An aspartate, ringed in the starting complex by an arginine, a histidine and a tyrosine of the binder, stood out on the largely helical site of the target, a bacterial ClbS/DfsB family four-helix bundle protein. The binder was a nanobody (VHH). Every structure and binding outcome described here came from computation, with no experimental measurement.

Target sequence: MTLQEIIADIHALNEDLEAYERKYGVLSETFYESYTSGEEPEDDTWMPDWADWAGAYKILFRRREQYPRAIQALRE

Starting nanobody: QLQLVESGGGLVQAGGSMRLSCAASGSVAISRSGWHRQAPGKQRELVAAISSGGTIQDDSVKGRFTISRDNTKNTVYLQMNSLKVEDTAVYYCARRTSGYGNIYYWGQGTQVTVSS

In silico complex, binder last:
Amino acid sequence: MTLQEIIADIHALNEDLEAYERKYGVLSETFYESYTSGEEPEDDTWMPDWADWAGAYKILFRRREQYPRAIQALRE
Amino acid sequence: QLQLVESGGGLVQAGGSMRLSCAASGSVAISRSGWHRQAPGKQRELVAAISSGGTIQDDSVKGRFTISRDNTKNTVYLQMNSLKVEDTAVYYCARRTSGYGNIYYWGQGTQVTVSS
Repeated sequence: MTLQEIIADIHALNEDLEAYERKYGVLSETFYESYTSGEEPEDDTWMPDWADWAGAYKILFRRREQYPRAIQALRE
Repeated sequence: QLQLVESGGGLVQAGGSMRLSCAASGSVAISRSGWHRQAPGKQRELVAAISSGGTIQDDSVKGRFTISRDNTKNTVYLQMNSLKVEDTAVYYCARRTSGYGNIYYWGQGTQVTVSS
């Protein structure tokens, strides 16, 4: 990914996460900690909001890991 | 009540292409749509999403998969190109209504199998 693409993704993901944070009244870090510490649901009643929120947070975490590498590559 | 009808899955050779569709029944406005997938023995993962802020794709599919929508048909698409064996999974559409509740609904899932 280019640096511009990484930054664009971070901005779009933050918007998505902020919407969930307003809806559920907790920050995404708190949600994700609870989501990953609980047992994975085994039934068909998965909440799509929670799966989407967790997936968005996970992708954001990856983009934030990629960002410093892309910045360091510019210095080389 | 929102009903989702997924279609377009099946068997495809590696390197091939396939398009998944997810039509929403009724006249309910949709604010966000996404595709998730679940491979055997793995957790369900977000693959791509589309909303007013644009599109997002997981690294594993970026450059190969494109999410798009046709609001006149209330349908979201996942165009999958350059398919790999590791893309084999059940693909689930998820779509969020606008307005009260902002409820996301799952589709029934469609199998995509990529053979070498």

Residues are numbered sequentially along each chain, without an antibody numbering scheme. That aspartate, target Asp52, met binder Arg32, His36 and Tyr104. Elsewhere, binder Leu46 and Ile56 lay against target Ile59, while binder Asp58 and Asp59 paired with target Arg62 and Arg63, respectively. Each round made one swap in the best design so far and was compared with that design.

## Round 1: p.Gly101Arg

The CDR3 swap p.Gly101Arg ranked lower than the starting design and was dropped. The glycine had only grazed target Lys23, and the variant could not be placed reliably on the target. A long cationic side chain beside a lysine may have been unfavorable, or the loop may have needed the flexibility of glycine.

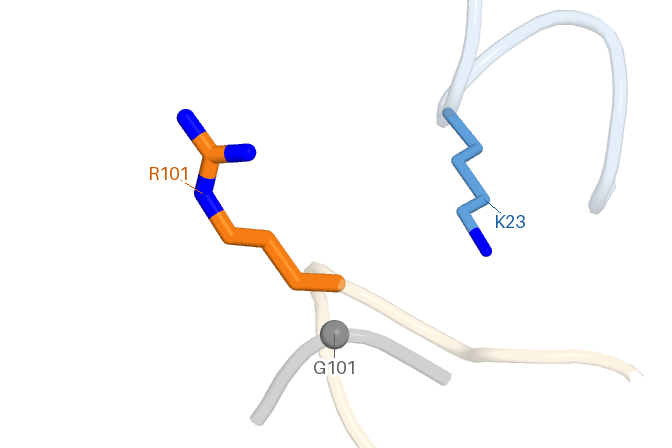
The p.Gly101Arg variant laid onto the earlier pose, with the old residue in gray, the new side chain in orange and target Lys23 in blue. Throughout, dashed lines are the polar contacts of just the one model drawn; the text goes by what most predictions agree on, which may be fewer bonds.

## Round 2: p.Ser51His

Predicted binding was reduced by p.Ser51His in CDR2, so serine stayed. It had made marginal contact with target Asp16, whereas the histidine variant had no well-defined binding mode. The position may have lacked room for a ring.

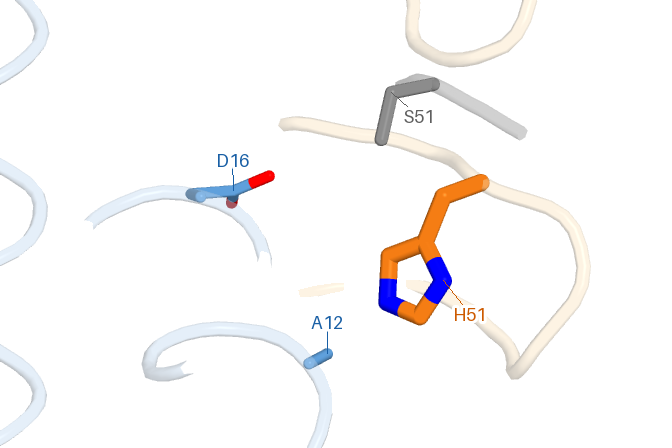
The p.Ser51His swap beside target Ala12 and Asp16.

## Round 3: p.Arg32Val

With p.Arg32Val in CDR1, the nanobody was far less likely to bind, by the model. Arg32 had rested against target Asp16 and formed salt bridges with both Asp16 and Asp52. Short, uncharged valine offers neither the reach nor the charge for this, which probably explains why its complex was uncertain. Arginine was retained.

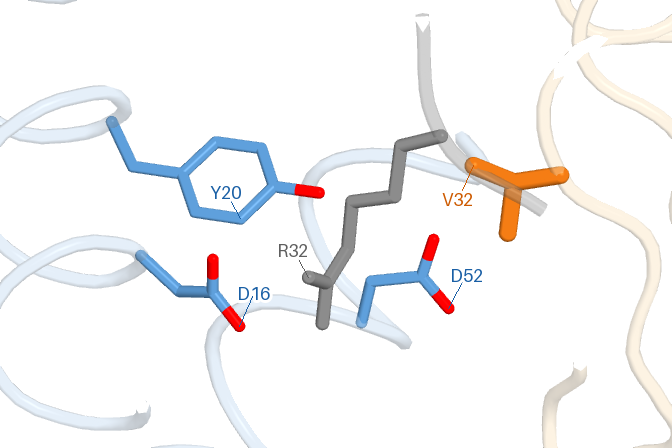
The p.Arg32Val swap with target Asp16, Tyr20 and Asp52.

## Round 4: p.Asp58Ile

In CDR2, p.Asp58Ile ranked far lower and was discarded. Asp58 had formed a salt bridge with target Arg62, and no dependable arrangement emerged with isoleucine. A hydrocarbon side chain presumably suited this basic stretch of helix less well than a carboxylate.

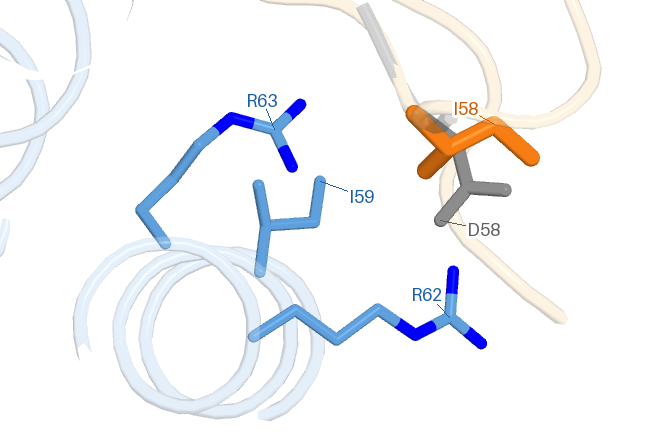
The p.Asp58Ile variant laid onto the earlier pose, with target Ile59, Arg62 and Arg63.

## Round 5: p.Asp58Val

At the same position, p.Asp58Val greatly reduced predicted binding and was not kept. Valine could not replace the ion pair with target Arg62, and the binder's placement was again doubtful. Since it is smaller than isoleucine, excess bulk alone seemed an unlikely cause.

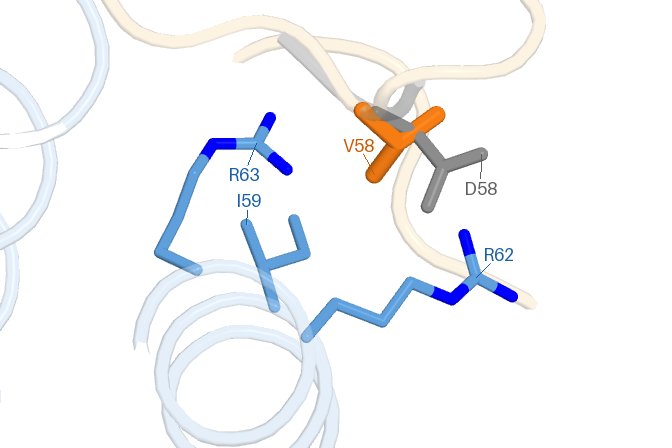
The p.Asp58Val variant superposed on the earlier pose, near target Ile59, Arg62 and Arg63.

## Round 6: p.Asp58Trp

The p.Asp58Trp variant ranked lower, leaving the starting design in place. Like isoleucine and valine, tryptophan removed the charge facing target Arg62 and gave no trustworthy complex, consistent with a preference for an acid here. The contacts did not explain its milder penalty.

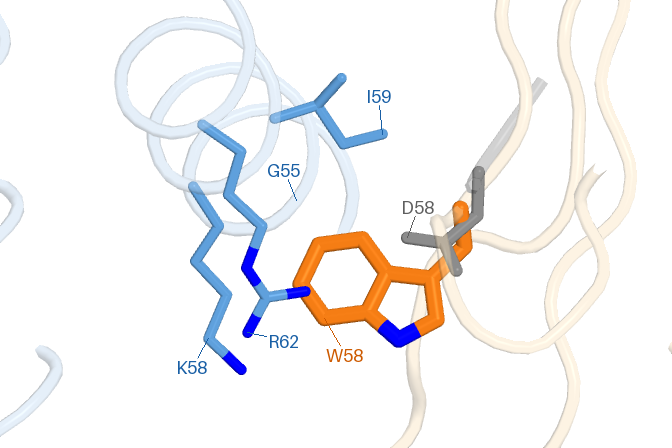
The p.Asp58Trp swap with target Gly55, Lys58, Ile59 and Arg62.

## Round 7: p.Tyr104Asn

Predicted binding was improved by p.Tyr104Asn in CDR3, and this variant became the best design so far. Tyrosine had lain against target Pro48, Asp49 and Asp52, with a hydrogen bond to Asp52. Asparagine kept the Pro48 contact and hydrogen-bonded to target Tyr20 and Asp49 instead. A compact amide may have fitted this polar region more easily than a ring. The gain came despite the loss of a hydrogen bond between binder Gln43 and target Glu40.

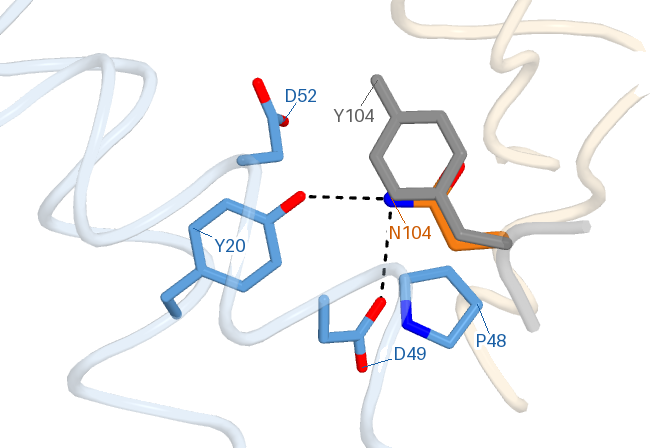
The p.Tyr104Asn swap among target Tyr20, Pro48, Asp49 and Asp52.

## Round 8: p.Arg96Trp

Made in the Asn104 design, the CDR3 swap p.Arg96Trp ranked far lower and was set aside. Arg96 had leaned on target Tyr20, while the variant's position on the target was unresolved. A rigid, neutral indole may have been a poor substitute for a flexible cation near the target's aspartates.

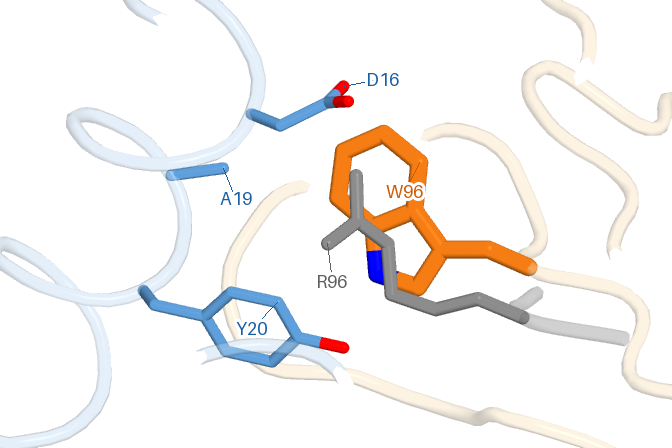
The p.Arg96Trp swap beside target Asp16, Ala19 and Tyr20.

## Round 9: p.Gln57Tyr

By the model, p.Gln57Tyr in CDR2 made the nanobody more likely to bind, and it was carried forward with Asn104. Glutamine and tyrosine made the same backbone hydrogen bond to target Arg63. Nearby, binder Ile56 regained its starting contact with target Ile59. However, binder Asp59 lost a salt bridge with target Arg62, and binder Gly101 lost a backbone hydrogen bond to target Lys23. The benefit may have been indirect, as these contacts did not clearly account for it.

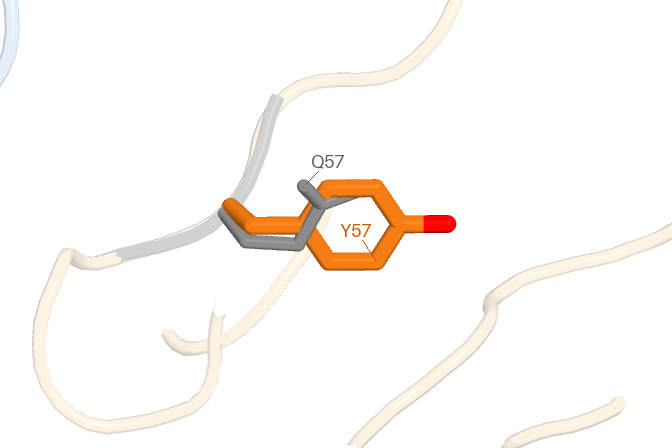
The p.Gln57Tyr swap, with no target residue close enough to be drawn.

## Round 10: p.Arg32Asn

The swap p.Arg32Asn sharply reduced predicted binding and was rejected. Arginine had bridged target Asp16 and Asp52, and with asparagine the model settled on no reliable complex. Polarity alone apparently could not replace a long, positively charged side chain.

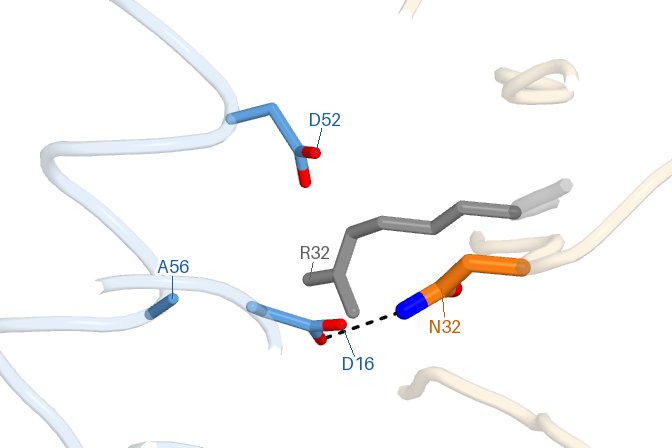
The p.Arg32Asn swap with target Asp16, Asp52 and Ala56.

## Round 11: p.Asn102Phe

In CDR3, p.Asn102Phe ranked higher and joined Tyr57 and Asn104 in the best design so far. Asparagine had hydrogen-bonded to target Lys23 through both backbone and side chain. Phenylalanine preserved the backbone bond and settled against target Ala19, Tyr20 and Lys23. Their methyl group, ring and methylene chain offer a nonpolar surface, and covering it probably outweighed the lost hydrogen bond. Binder Asp59 also recovered its salt bridge with target Arg62.

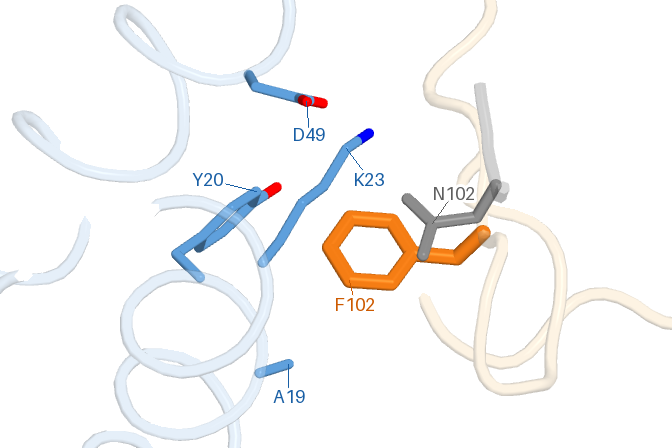
The p.Asn102Phe swap beside target Ala19, Tyr20, Lys23 and Asp49.

## Round 12: p.Arg32Ser

The p.Arg32Ser variant was less likely to bind, by the model, so arginine remained. The salt bridges with target Asp16 and Asp52 disappeared, serine made no persistent contact, and binder Ile56 came away from target Asp9. The penalty was smaller than with valine or asparagine in earlier backgrounds, but again suggested that the paired acids favored a cation.

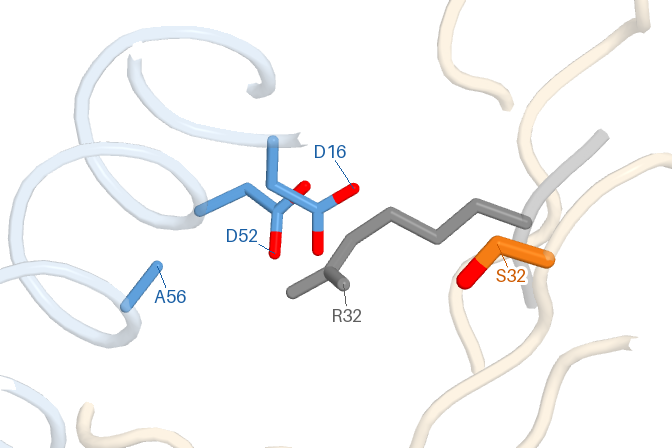
The p.Arg32Ser swap with target Asp16, Asp52 and Ala56.

## Round 13: p.Asn104Leu

Predicted binding was essentially unchanged by p.Asn104Leu, and asparagine was kept. Leucine gave up the hydrogen bonds to target Tyr20 and Asp49 and the contact with Pro48, resting on Asp52 instead. New hydrogen bonds linked binder His36 to target Asp52 and binder Arg96 to the backbone of target Asp16. These may have compensated, and the asparagine's own bonds appeared dispensable.

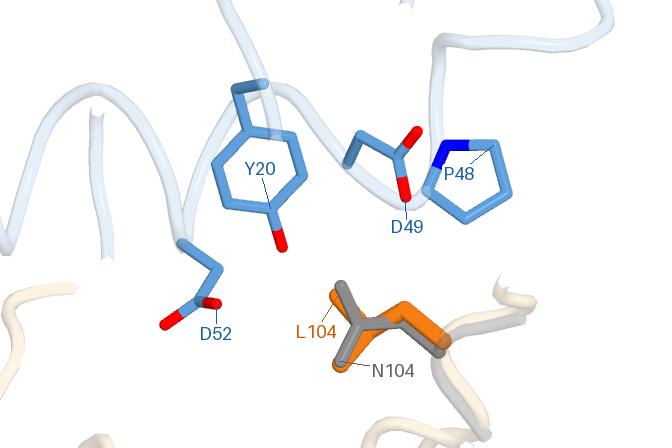
The p.Asn104Leu swap among target Tyr20, Pro48, Asp49 and Asp52.

## Round 14: p.Asn104Trp

With p.Asn104Trp, the design ranked far lower and was not carried forward. Tryptophan retained all of the asparagine's partners and added packing against target Asp49 and Asp52. Binder His36 also reached target Ala51, and binder Asp58 paired with target Lys58, but binder Lys62 came close to the like-charged target Arg63. That repulsion, or strain from accommodating the indole, may have outweighed the added contacts. Together with the tyrosine and leucine results, this suggested that large aromatic rings fitted poorly here.

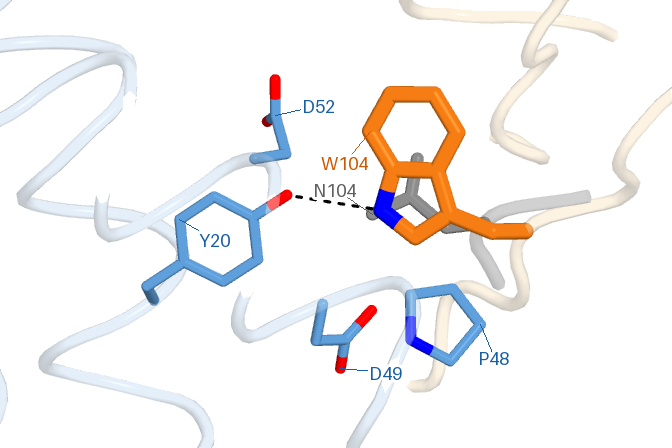
The p.Asn104Trp swap with target Tyr20, Pro48, Asp49 and Asp52.

## Round 15: p.Phe102Lys

The swap p.Phe102Lys left the nanobody much less likely to bind, by the model, and was dropped. Phenylalanine had covered target Ala19, Tyr20 and Lys23, whereas lysine held no lasting contact, not even the backbone hydrogen bond. Binder Asn104 also lost touch with target Pro48. Uncovering the nonpolar patch while placing a positive charge near target Lys23 was a plausible cause.

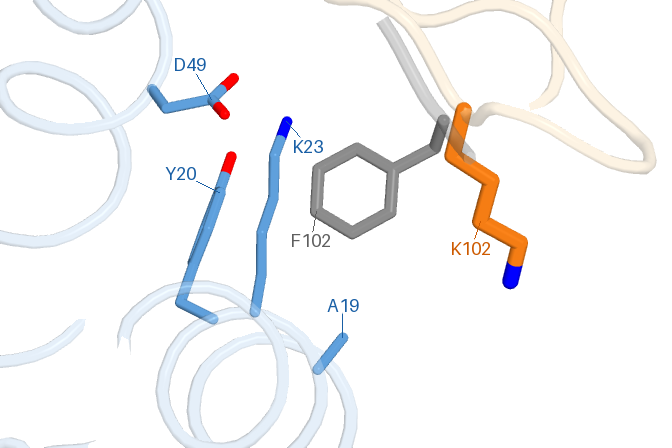
The p.Phe102Lys swap beside target Ala19, Tyr20, Lys23 and Asp49.

## Round 16: p.Ile56Trp

In CDR2, p.Ile56Trp reduced predicted binding, so isoleucine stayed. It had nestled against target Asp9, Leu13 and Ile59, but tryptophan kept only Ile59 and reached Arg62 instead. The contact between binder Asn104 and target Pro48 was also lost. The indole was probably too large for the space beside target Leu13.

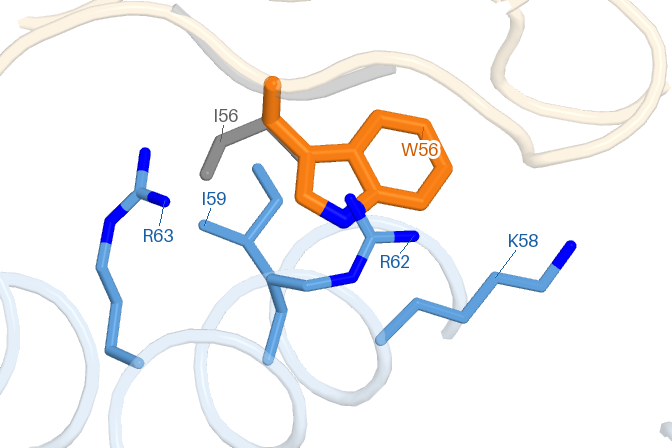
The p.Ile56Trp swap, with the old binder laid onto the new pose, near target Lys58, Ile59, Arg62 and Arg63.

## Round 17: p.Arg96Tyr

The p.Arg96Tyr variant ranked far lower and was discarded. In this background, arginine had only brushed target Asp16, Ala19, Tyr20 and Asp52. Tyrosine pressed against Tyr20 and Asp52 and hydrogen-bonded to the latter, while binder Asp58 regained a salt bridge with target Arg62. The contacts therefore did not explain the decline. As with tryptophan, removing a positive charge near the acidic patch or altering the support of CDR3 may have been responsible.

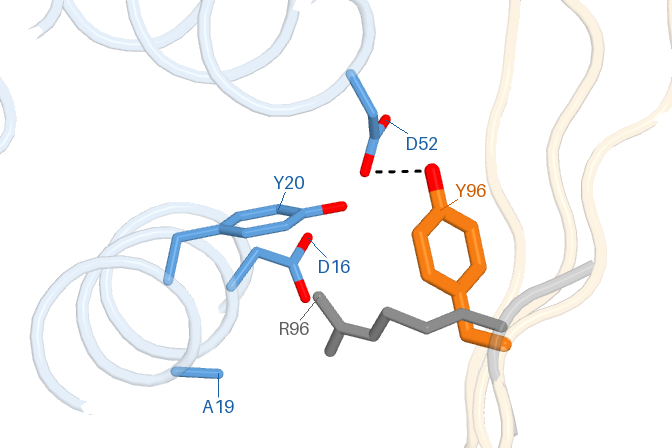
The p.Arg96Tyr swap with target Asp16, Ala19, Tyr20 and Asp52.

## The highest-ranked design

The best design overall carried p.Gln57Tyr/p.Asn102Phe/p.Tyr104Asn. It ranked far higher than the starting nanobody, and its interface was predicted with confidence.

Final sequence: QLQLVESGGGLVQAGGSMRLSCAASGSVAISRSGWHRQAPGKQRELVAAISSGGTIYDDSVKGRFTISRDNTKNTVYLQMNSLKVEDTAVYYCARRTSGYGFINYWGQGTQVTVSS

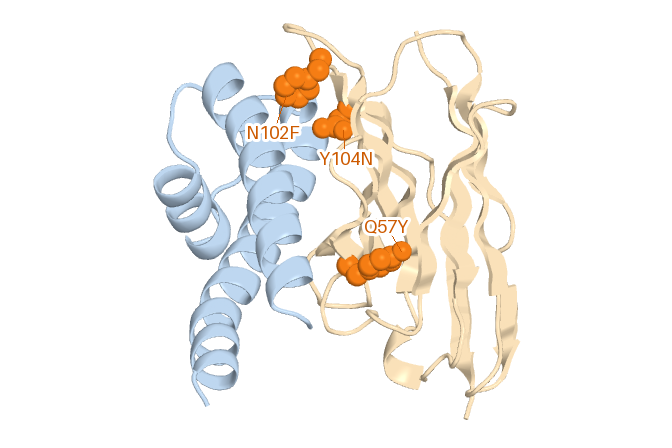
The whole final complex, with the target in pale blue, the binder in pale orange and the side chains that differ from the start as orange spheres.

## What the predictions favored

At the acidic patch of target Asp16 and Asp52, the predictions favored arginine at binder position 32, where it bridged both acids, and at position 96, despite its light contacts. In CDR3, they preferred a hydrophobic ring at 102 to cover target Ala19, Tyr20 and Lys23, and a moderately sized side chain at 104, either asparagine or leucine.

In CDR2, they favored isoleucine at 56 against target Leu13 and Ile59, and tyrosine over glutamine at 57, for unclear reasons. Aspartate was preferred at 58 in the starting background, although in the final complex it was binder Asp59 that paired with target Arg62 and Arg63. Like Asp59, the other framework contacts went untested. They included binder Glu45 with target Lys58, binder Leu46 with target Gly55, Ala56 and Ile59, and binder Trp106 with target Pro48 and Ala51.

The predictions disfavored neutral replacements for binder Arg32, hydrophobic replacements for Asp58, new positive charges at 101 or 102 near target Lys23, and bulky rings at 51, 56, 96 or 104, even where those rings added contacts.